The starting design is a 70-residue helical minibinder that lies against the helices of its target, the STAS domain of glutaminase from Corynebacterium efficiens. Every structure and binding effect described here is computed, not measured.

Target sequence: AVRAIEERGDTTVIQLQGAMNFSAAENFLFTVTDHDFTGEKVVLDISRVPMFRPMGRRLVKEGLRRIRDNGFKVAIYDPEDILPDFDFSDGTKSPQVDDPEEL

Starting design: SAVAAQRARWRARLGGGENGRLFDVLARAQARLSERIDTALRDGSLSREEAEPAVDEHLAVTDRIMRLLQ

Backbone model:
């Protein structure tokens, strides 16, 4: 589920925690859909996520697509590389990780 | 649960009238879809491919709810 949302300058960091099954990803989707993002960038931190279930991954992709479509640059901090081929739900290529160290 | 609490916060924003009644219908449908999907994936009665239509429907209901909240 969503563990934290932190504003760091012009970047919002969304930290997830635990396995991303459907219900955990539903929590993420609802949280980000209702959140008033500011600044320029959003980073999804999945360093505490041990695995994604397929339907959980689908909902996380959808949440990230919505953030991007609202005008924010989206990146994923994935130090364990559990999502090496991540694409948005509309088939757009994976978001670029700008700097995994800026978390 | 966290998603149930979120639905309650959304409901409170709409008040009564037609939008509140439509939300109540959509939220019940969403919650039933969520329960069906979670149960089926947990007990293995549905594969990923078999669950896809139910997730499609869940996202469509979510979109309708979001339009009411705008």
């Amino acid at each position: 589920a969503v563990r934290a949302i932190e504003e760091r300058g012009d970047t919002t960091v969304i930290q997830l925690q635990g396995a991303m099954n459907f219900s955990a990803a539903e929590n993420f989707l609802f949280t980000v859909t209702d959140h008033d993002f500011t600044g320029e960038k959003v980073v999804l931190d999945i360093s505490r996520v041990p695995m994604f279930r397929p339907m959980g991954r689908r909902l996380v992709k959808e949440g990230l697509r919505r953030i991007r479509d609202n005008g924010f640059k989206v990146a994923i901090y994935d130090p364990e590389d559990i999502l090496p081929d991540f694409d948005f739900s509309d088939g757009t290529k994976s978001p670029q990780v700008d700097d995994p160290e800026e978390l | 649960s966290a998603v149930a609490a979120q639905r309650a916060r959304w409901r409170a924003r709409l008040g009564g009238g037609e939008n509140g009644r439509l939300f109540d219908v959509l939220a019940r449908a969403q919650a039933r879809l969520s329960e069906r999907i979670d149960t089926a994936l947990r007990d293995g009665s549905l594969s990923r491919e078999e669950a896809e239509p139910a997730v499609d429907e869940h996202l469509a209901v979510t979109d309708r709810i979001m339009r009411l909240l705008q």

The binder's first helix covers target Phe30 and Asp34, its second reaches target Phe22 and Glu26, and its third runs past target Met55 and Arg58. Each variant is built on, and compared with, the best design so far, called the incumbent. All changes are to the binder.

Problem: Binder Ile37 rests on target Phe22, and binder Asp63 pairs with target Arg66 near Glu62. Assume I37Y+D63E is introduced. Is binding predicted to drop?

Solution: Yes, sharply, and the incumbent stays. No reliable bound arrangement emerges. Tyrosine may be too bulky beside target Phe22, but there are no contacts to show which change is responsible.

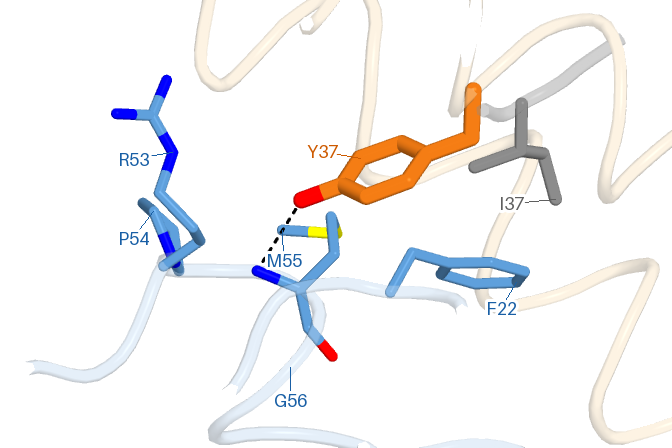
I37Y near target Phe22 and Met55, with the old side chain gray, the new one orange and target residues blue. The close-ups each come from a single predicted structure, whose polar contacts are dashed; the discussion ignores those that don't recur across predictions.

Problem: Binder Ala2 grazes target Asn27, while binder Val3 touches target Glu26, Asn27 and Phe30. Binder Val55 meets target Phe22, Met55 and Arg58, the last paired with binder Asp56. Does A2L+V3Y+V55Q+D56Q weaken predicted binding?

Solution: Yes, and it is set aside. The binder shifts, with Tyr3 meeting target Ser23 and Glu26, Gln55 leaving target Phe22, and Gln56 forming no salt bridge. Poorer coverage of the target's aromatic rings may contribute.

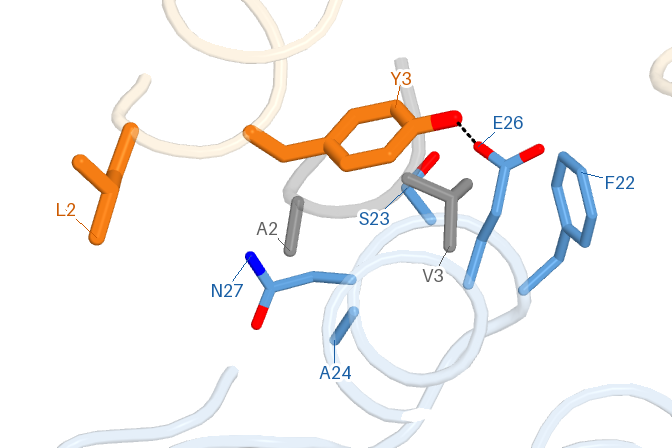
V3Y and A2L near target Ser23, Glu26 and Asn27, with the old binder laid onto the new pose.

Problem: Binder Gln6 and Trp10 touch target Phe30 and Asp34, binder Glu52 meets target Met55 and Arg58, and binder His58 contacts target Phe22, Glu26 and Phe30. How is binding affected by Q6F+W10R+E52I+H58W?

Solution: Hardly at all, by prediction, so the incumbent remains. Binder Trp58 adds target Leu29 and Leu59, but Arg10 gives up target Phe30 while pairing with Asp34, and binder Ile52 cannot form a salt bridge. Gains and losses may cancel.

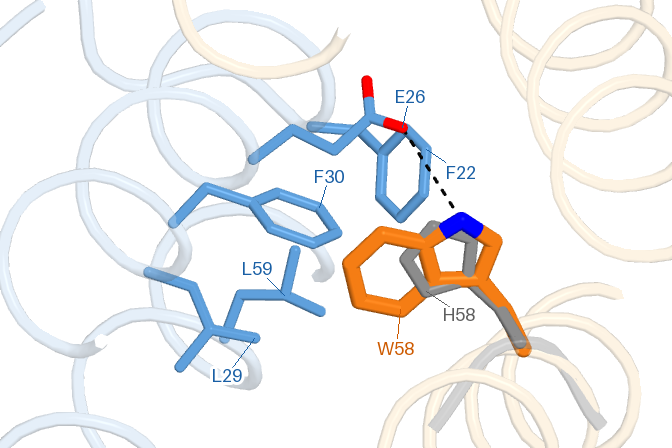
H58W among target Phe22, Glu26, Leu29, Phe30 and Leu59.

Problem: Binder Glu52 and Asp56 both form salt bridges with target Arg58. Would E52V+D56E be a stronger or a weaker candidate?

Solution: Neither; it is predicted to be equivalent and is not kept. Binder Val52 still lies against target Met55 and Arg58, while binder Glu56 keeps its salt bridge. One acidic partner seems enough for that arginine.

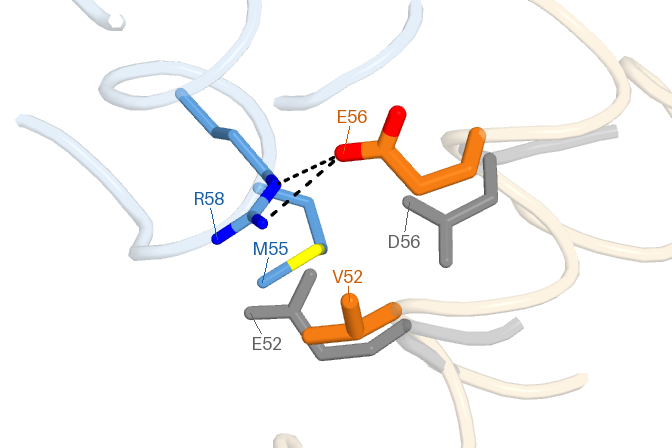
E52V and D56E beside target Met55 and Arg58.

Problem: Binder Val3 touches target Glu26, Asn27 and Phe30, and binder Glu52 touches target Met55 and Arg58. Suppose V3T+E52V is made. Is binding predicted to fall?

Solution: No, it is predicted to stay level, leaving the incumbent in place. Binder Thr3 retains target Glu26 and Phe30, and binder Val52 retains both neighbours. Threonine's branched, valine-like shape probably eases the swap.

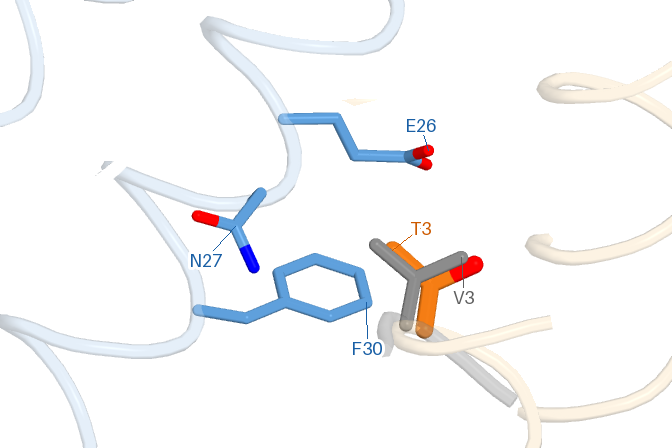
V3T beside target Glu26, Asn27 and Phe30.

Problem: Binder Trp10 covers target Phe30 and hydrogen-bonds to Asp34, while binder Val55 nestles among target Phe22, Met55 and Arg58. Might W10A+V55D make a weaker binder?

Solution: Yes, far weaker by prediction, and it is discarded. The binder cannot be placed with confidence. Alanine removes a broad ring and aspartate brings charge to a largely oily patch, so either could be costly.

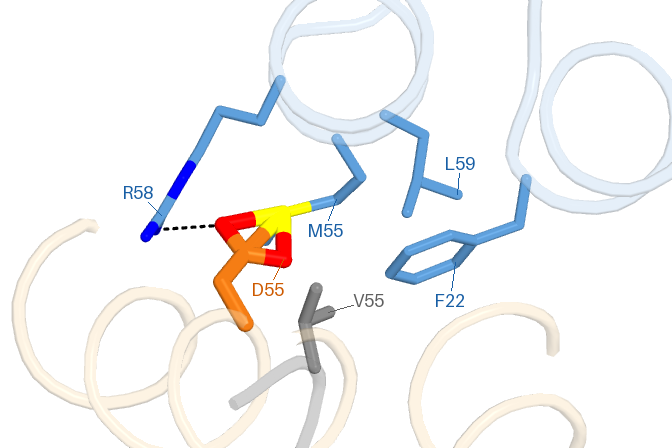
V55D among target Phe22, Met55, Arg58 and Leu59.

Problem: Binder Glu52 meets target Met55 and Arg58, whereas binder Ala60 has no lasting contact. What does E52V+A60D do to predicted binding?

Solution: Very little, and the incumbent holds. Binder Val52 again leans on both target residues, and binder Asp60 finds no partner. The salt bridge from position 52 appears dispensable.

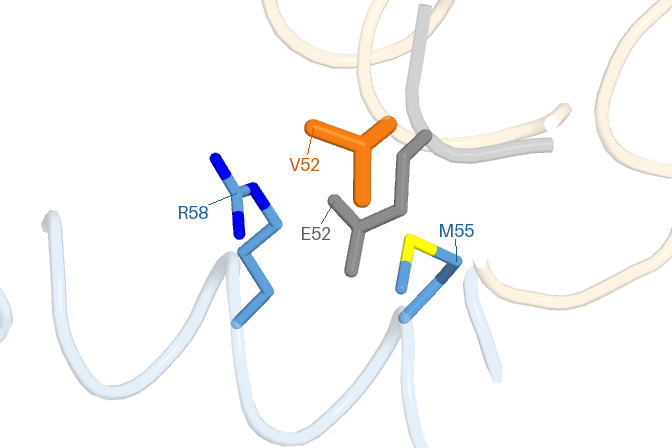
E52V next to target Met55 and Arg58.

Problem: Binder Ala51 brushes target Met55, and binder Met66 rests on target Thr33. Would A51K+M66D bind more strongly or more weakly?

Solution: Neither, as modelled, so it is not adopted. Binder Lys51 makes no persistent contact, and Asp66 still meets target Thr33. Methionine's oily side chain seems inessential there.

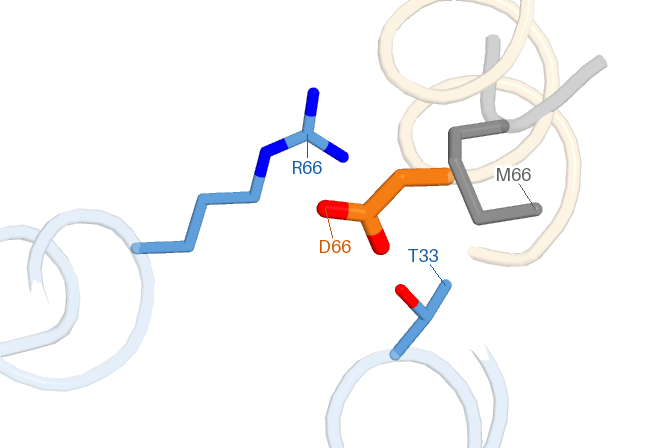
M66D near target Thr33 and Arg66.

Problem: Binder Trp10 spans target Phe30 and Asp34, and binder Asp38 skims target Phe22 and Ser23. Assume W10Q+D38Y is introduced. Is binding predicted to drop?

Solution: Yes, and the incumbent stays. Binder Gln10 touches target Asp34 but loses the hydrogen bond and the contact with target Phe30, while binder Tyr38 only grazes target Ser23. Losing the indole ring is a plausible cause, though the changes are not separated.

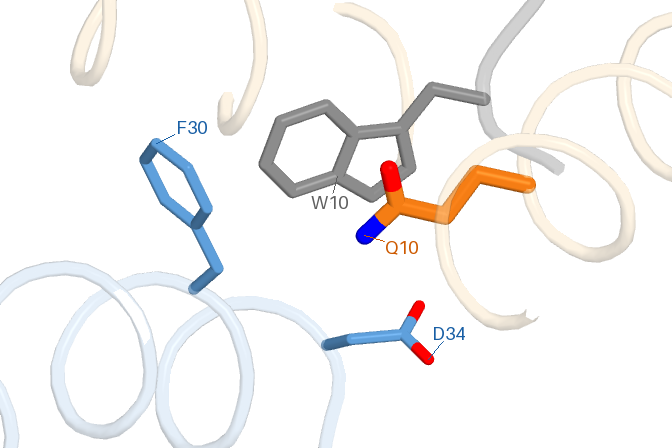
W10Q beside target Phe30 and Asp34.

Problem: With binder Trp10 on target Phe30 and Asp34, and binder Val55 against target Phe22, Met55 and Arg58, does W10K+V55W make a weaker binder?

Solution: Yes, the predicted loss is large, and the variant is dropped. It has no dependable placement on the target. Tryptophan may overfill valine's space, and lysine lacks the flat ring it replaces.

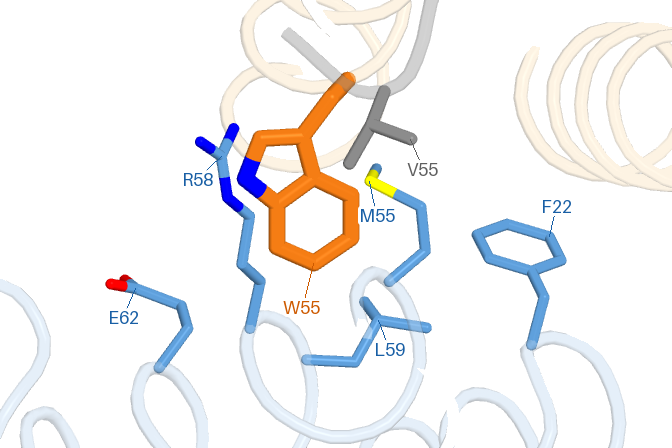
V55W among target Phe22, Met55, Arg58 and Leu59.

Problem: Binder Ile37 touches target Phe22, and binder Arg48 touches target Pro54 and Met55. Binder His58 hydrogen-bonds to target Glu26 beside Phe22 and Phe30, and binder Leu59 skims target Leu29, Arg58, Glu62 and Arg66. How is predicted binding affected by I37L+R48W+H58F+L59E?

Solution: Negatively, so nothing carries forward. Binder Leu37 and Trp48 keep the old nonpolar contacts, but Phe58 cannot hydrogen-bond to target Glu26. Binder Glu59 pairs with target Arg58 yet sits close to Glu62. The lost bond and repulsion between the acids may both count.

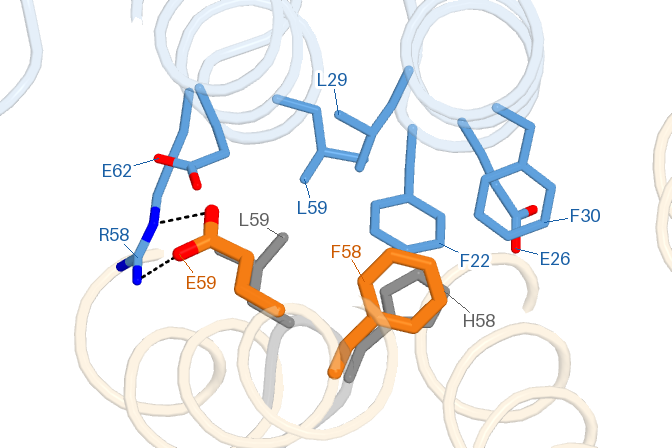
H58F and L59E near target Phe22, Glu26, Arg58 and Glu62.

Problem: Binder Val3 meets target Glu26, Asn27 and Phe30, while binder Gln6 touches target Phe30 and hydrogen-bonds to Asp34. Would V3T+Q6F be a stronger or a weaker candidate?

Solution: Far stronger, by prediction, and it becomes the incumbent. Binder Phe6 lies across target Phe30, Thr31 and Asp34, binder Thr3 keeps target Glu26 and Phe30, and binder Arg9 gains a salt bridge to target Asp34. Each change also appears in an earlier, level variant, so neither earns sole credit. Possibly the new ring pays off when binder Trp10 remains beside it.

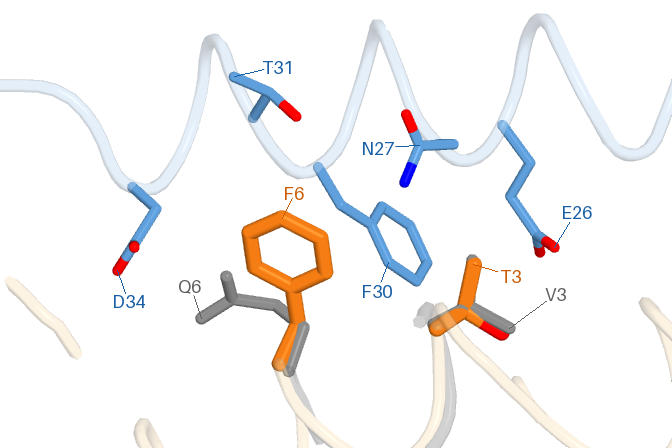
Q6F and V3T along target Glu26, Phe30, Thr31 and Asp34.

Problem: Binder Thr3 touches target Glu26 and Phe30, and binder Leu41 touches target Phe22 and Met55. If T3N+L41F is introduced, is binding predicted to drop?

Solution: No, it is predicted to hold steady, and the incumbent stays. Binder Asn3 hydrogen-bonds to target Glu26 and the backbone of Ser23 and Asn27, while binder Phe41 loses target Phe22. The new bonds may merely replace bonds to water.

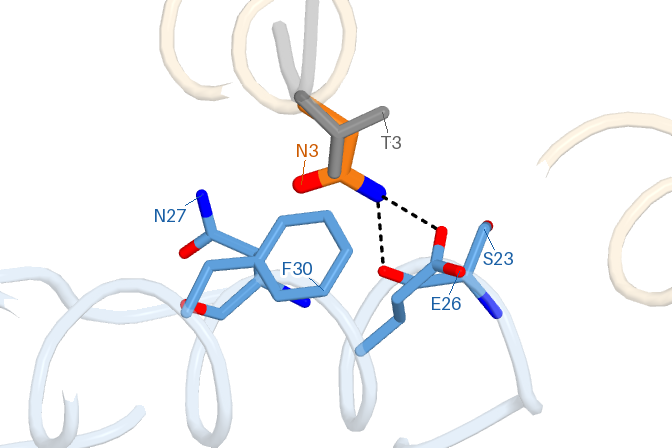
T3N near target Ser23, Glu26, Asn27 and Phe30.

Problem: Binder Asp56 pairs with target Arg58, and binder His58 contacts target Phe22, Glu26 and Phe30. Does D56E+H58Y make a weaker binder?

Solution: No, it is predicted to be slightly stronger, and it takes over as incumbent. Binder Tyr58 keeps the hydrogen bond to target Glu26 and trades target Phe30 for Leu59, while binder Glu56 only brushes target Arg58. Tyrosine may suit this spot by combining longer reach with a hydrogen-bond donor.

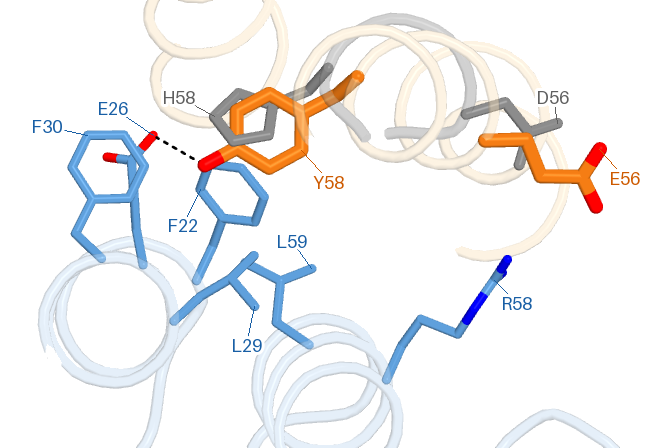
H58Y and D56E near target Phe22, Glu26, Arg58 and Leu59.

Problem: Binder Arg9 pairs with target Asp34, and binder Glu56 grazes target Arg58. How does predicted binding respond to R9Y+E56D?

Solution: It scarcely moves, so the incumbent remains. Binder Tyr9 rests against target Asp34, and binder Asp56 restores the salt bridge to target Arg58. One charge pair may offset the other, or neither may matter much.

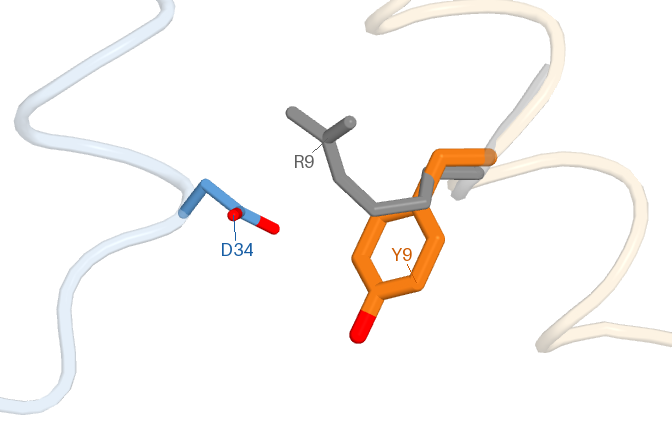
R9Y beside target Asp34.

Problem: Binder Ala4, Ala51, Pro53 and Ala54 have no lasting contact with the target. Would A4E+A51L+P53E+A54L be a stronger or a weaker candidate?

Solution: Stronger, as computed, and all four changes enter the incumbent. Of these, only Leu51 reaches the target, at Met55. That oily contact may help, and replacing proline may steady the third helix, but their shares are unknown.

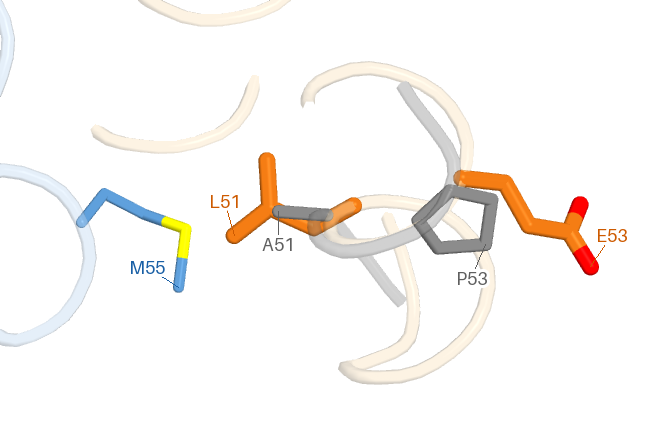
A51L and P53E with target Met55.

Problem: Binder Phe6 covers target Phe30, Thr31 and Asp34, and binder Ser34 hydrogen-bonds to target Glu26. Assume F6L+S34F is introduced. Is binding predicted to drop?

Solution: Yes, and the incumbent stands. Binder Leu6 loses target Thr31, while binder Phe34 presses against target Phe22, Ser23 and Glu26 without the hydrogen bond. Both the missing ring at position 6 and an oily group against the acid could contribute.

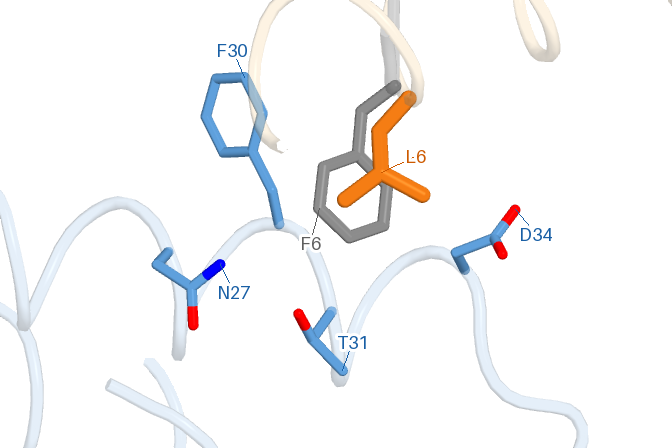
F6L near target Phe30, Thr31 and Asp34.

The best design overall carries V3T+A4E+Q6F+A51L+P53E+A54L+D56E+H58Y. It is predicted to bind far better than the start, with a confidently modelled interface.

Final design: SATEAFRARWRARLGGGENGRLFDVLARAQARLSERIDTALRDGSLSREELEELVEEYLAVTDRIMRLLQ

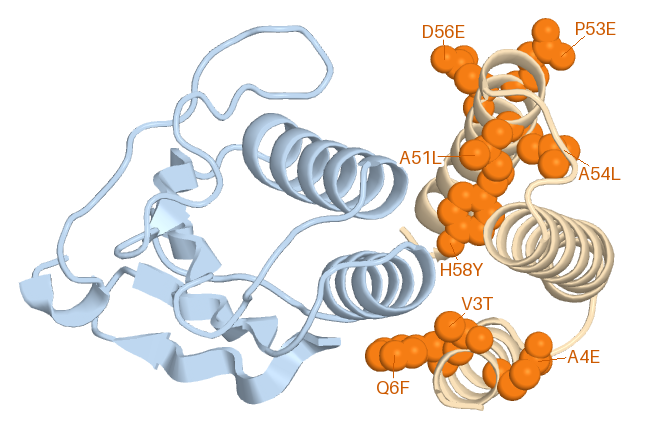
The final complex, with the target pale blue, the binder pale orange and side chains that differ from the start as orange spheres.

The predictions favor aromatic residues at binder positions 6 and 10 over target Phe30, with nearby arginines facing target Asp34. They favor aliphatic side chains around target Phe22 and Met55, supplied by binder Ile37, Leu41, Leu51 and Val55. Target Glu26 appears to want hydrogen-bond donors, here binder Ser34 and Tyr58. Binder positions 52 and 66 are more forgiving, and position 3 accepts small polar residues.

Because the changes come in groups, the cautions are inferences: avoid polar, charged or bulky replacements for binder Val55, a large ring at position 37, removal of the rings at positions 6 and 10, and nonpolar substitutes for the donors to target Glu26.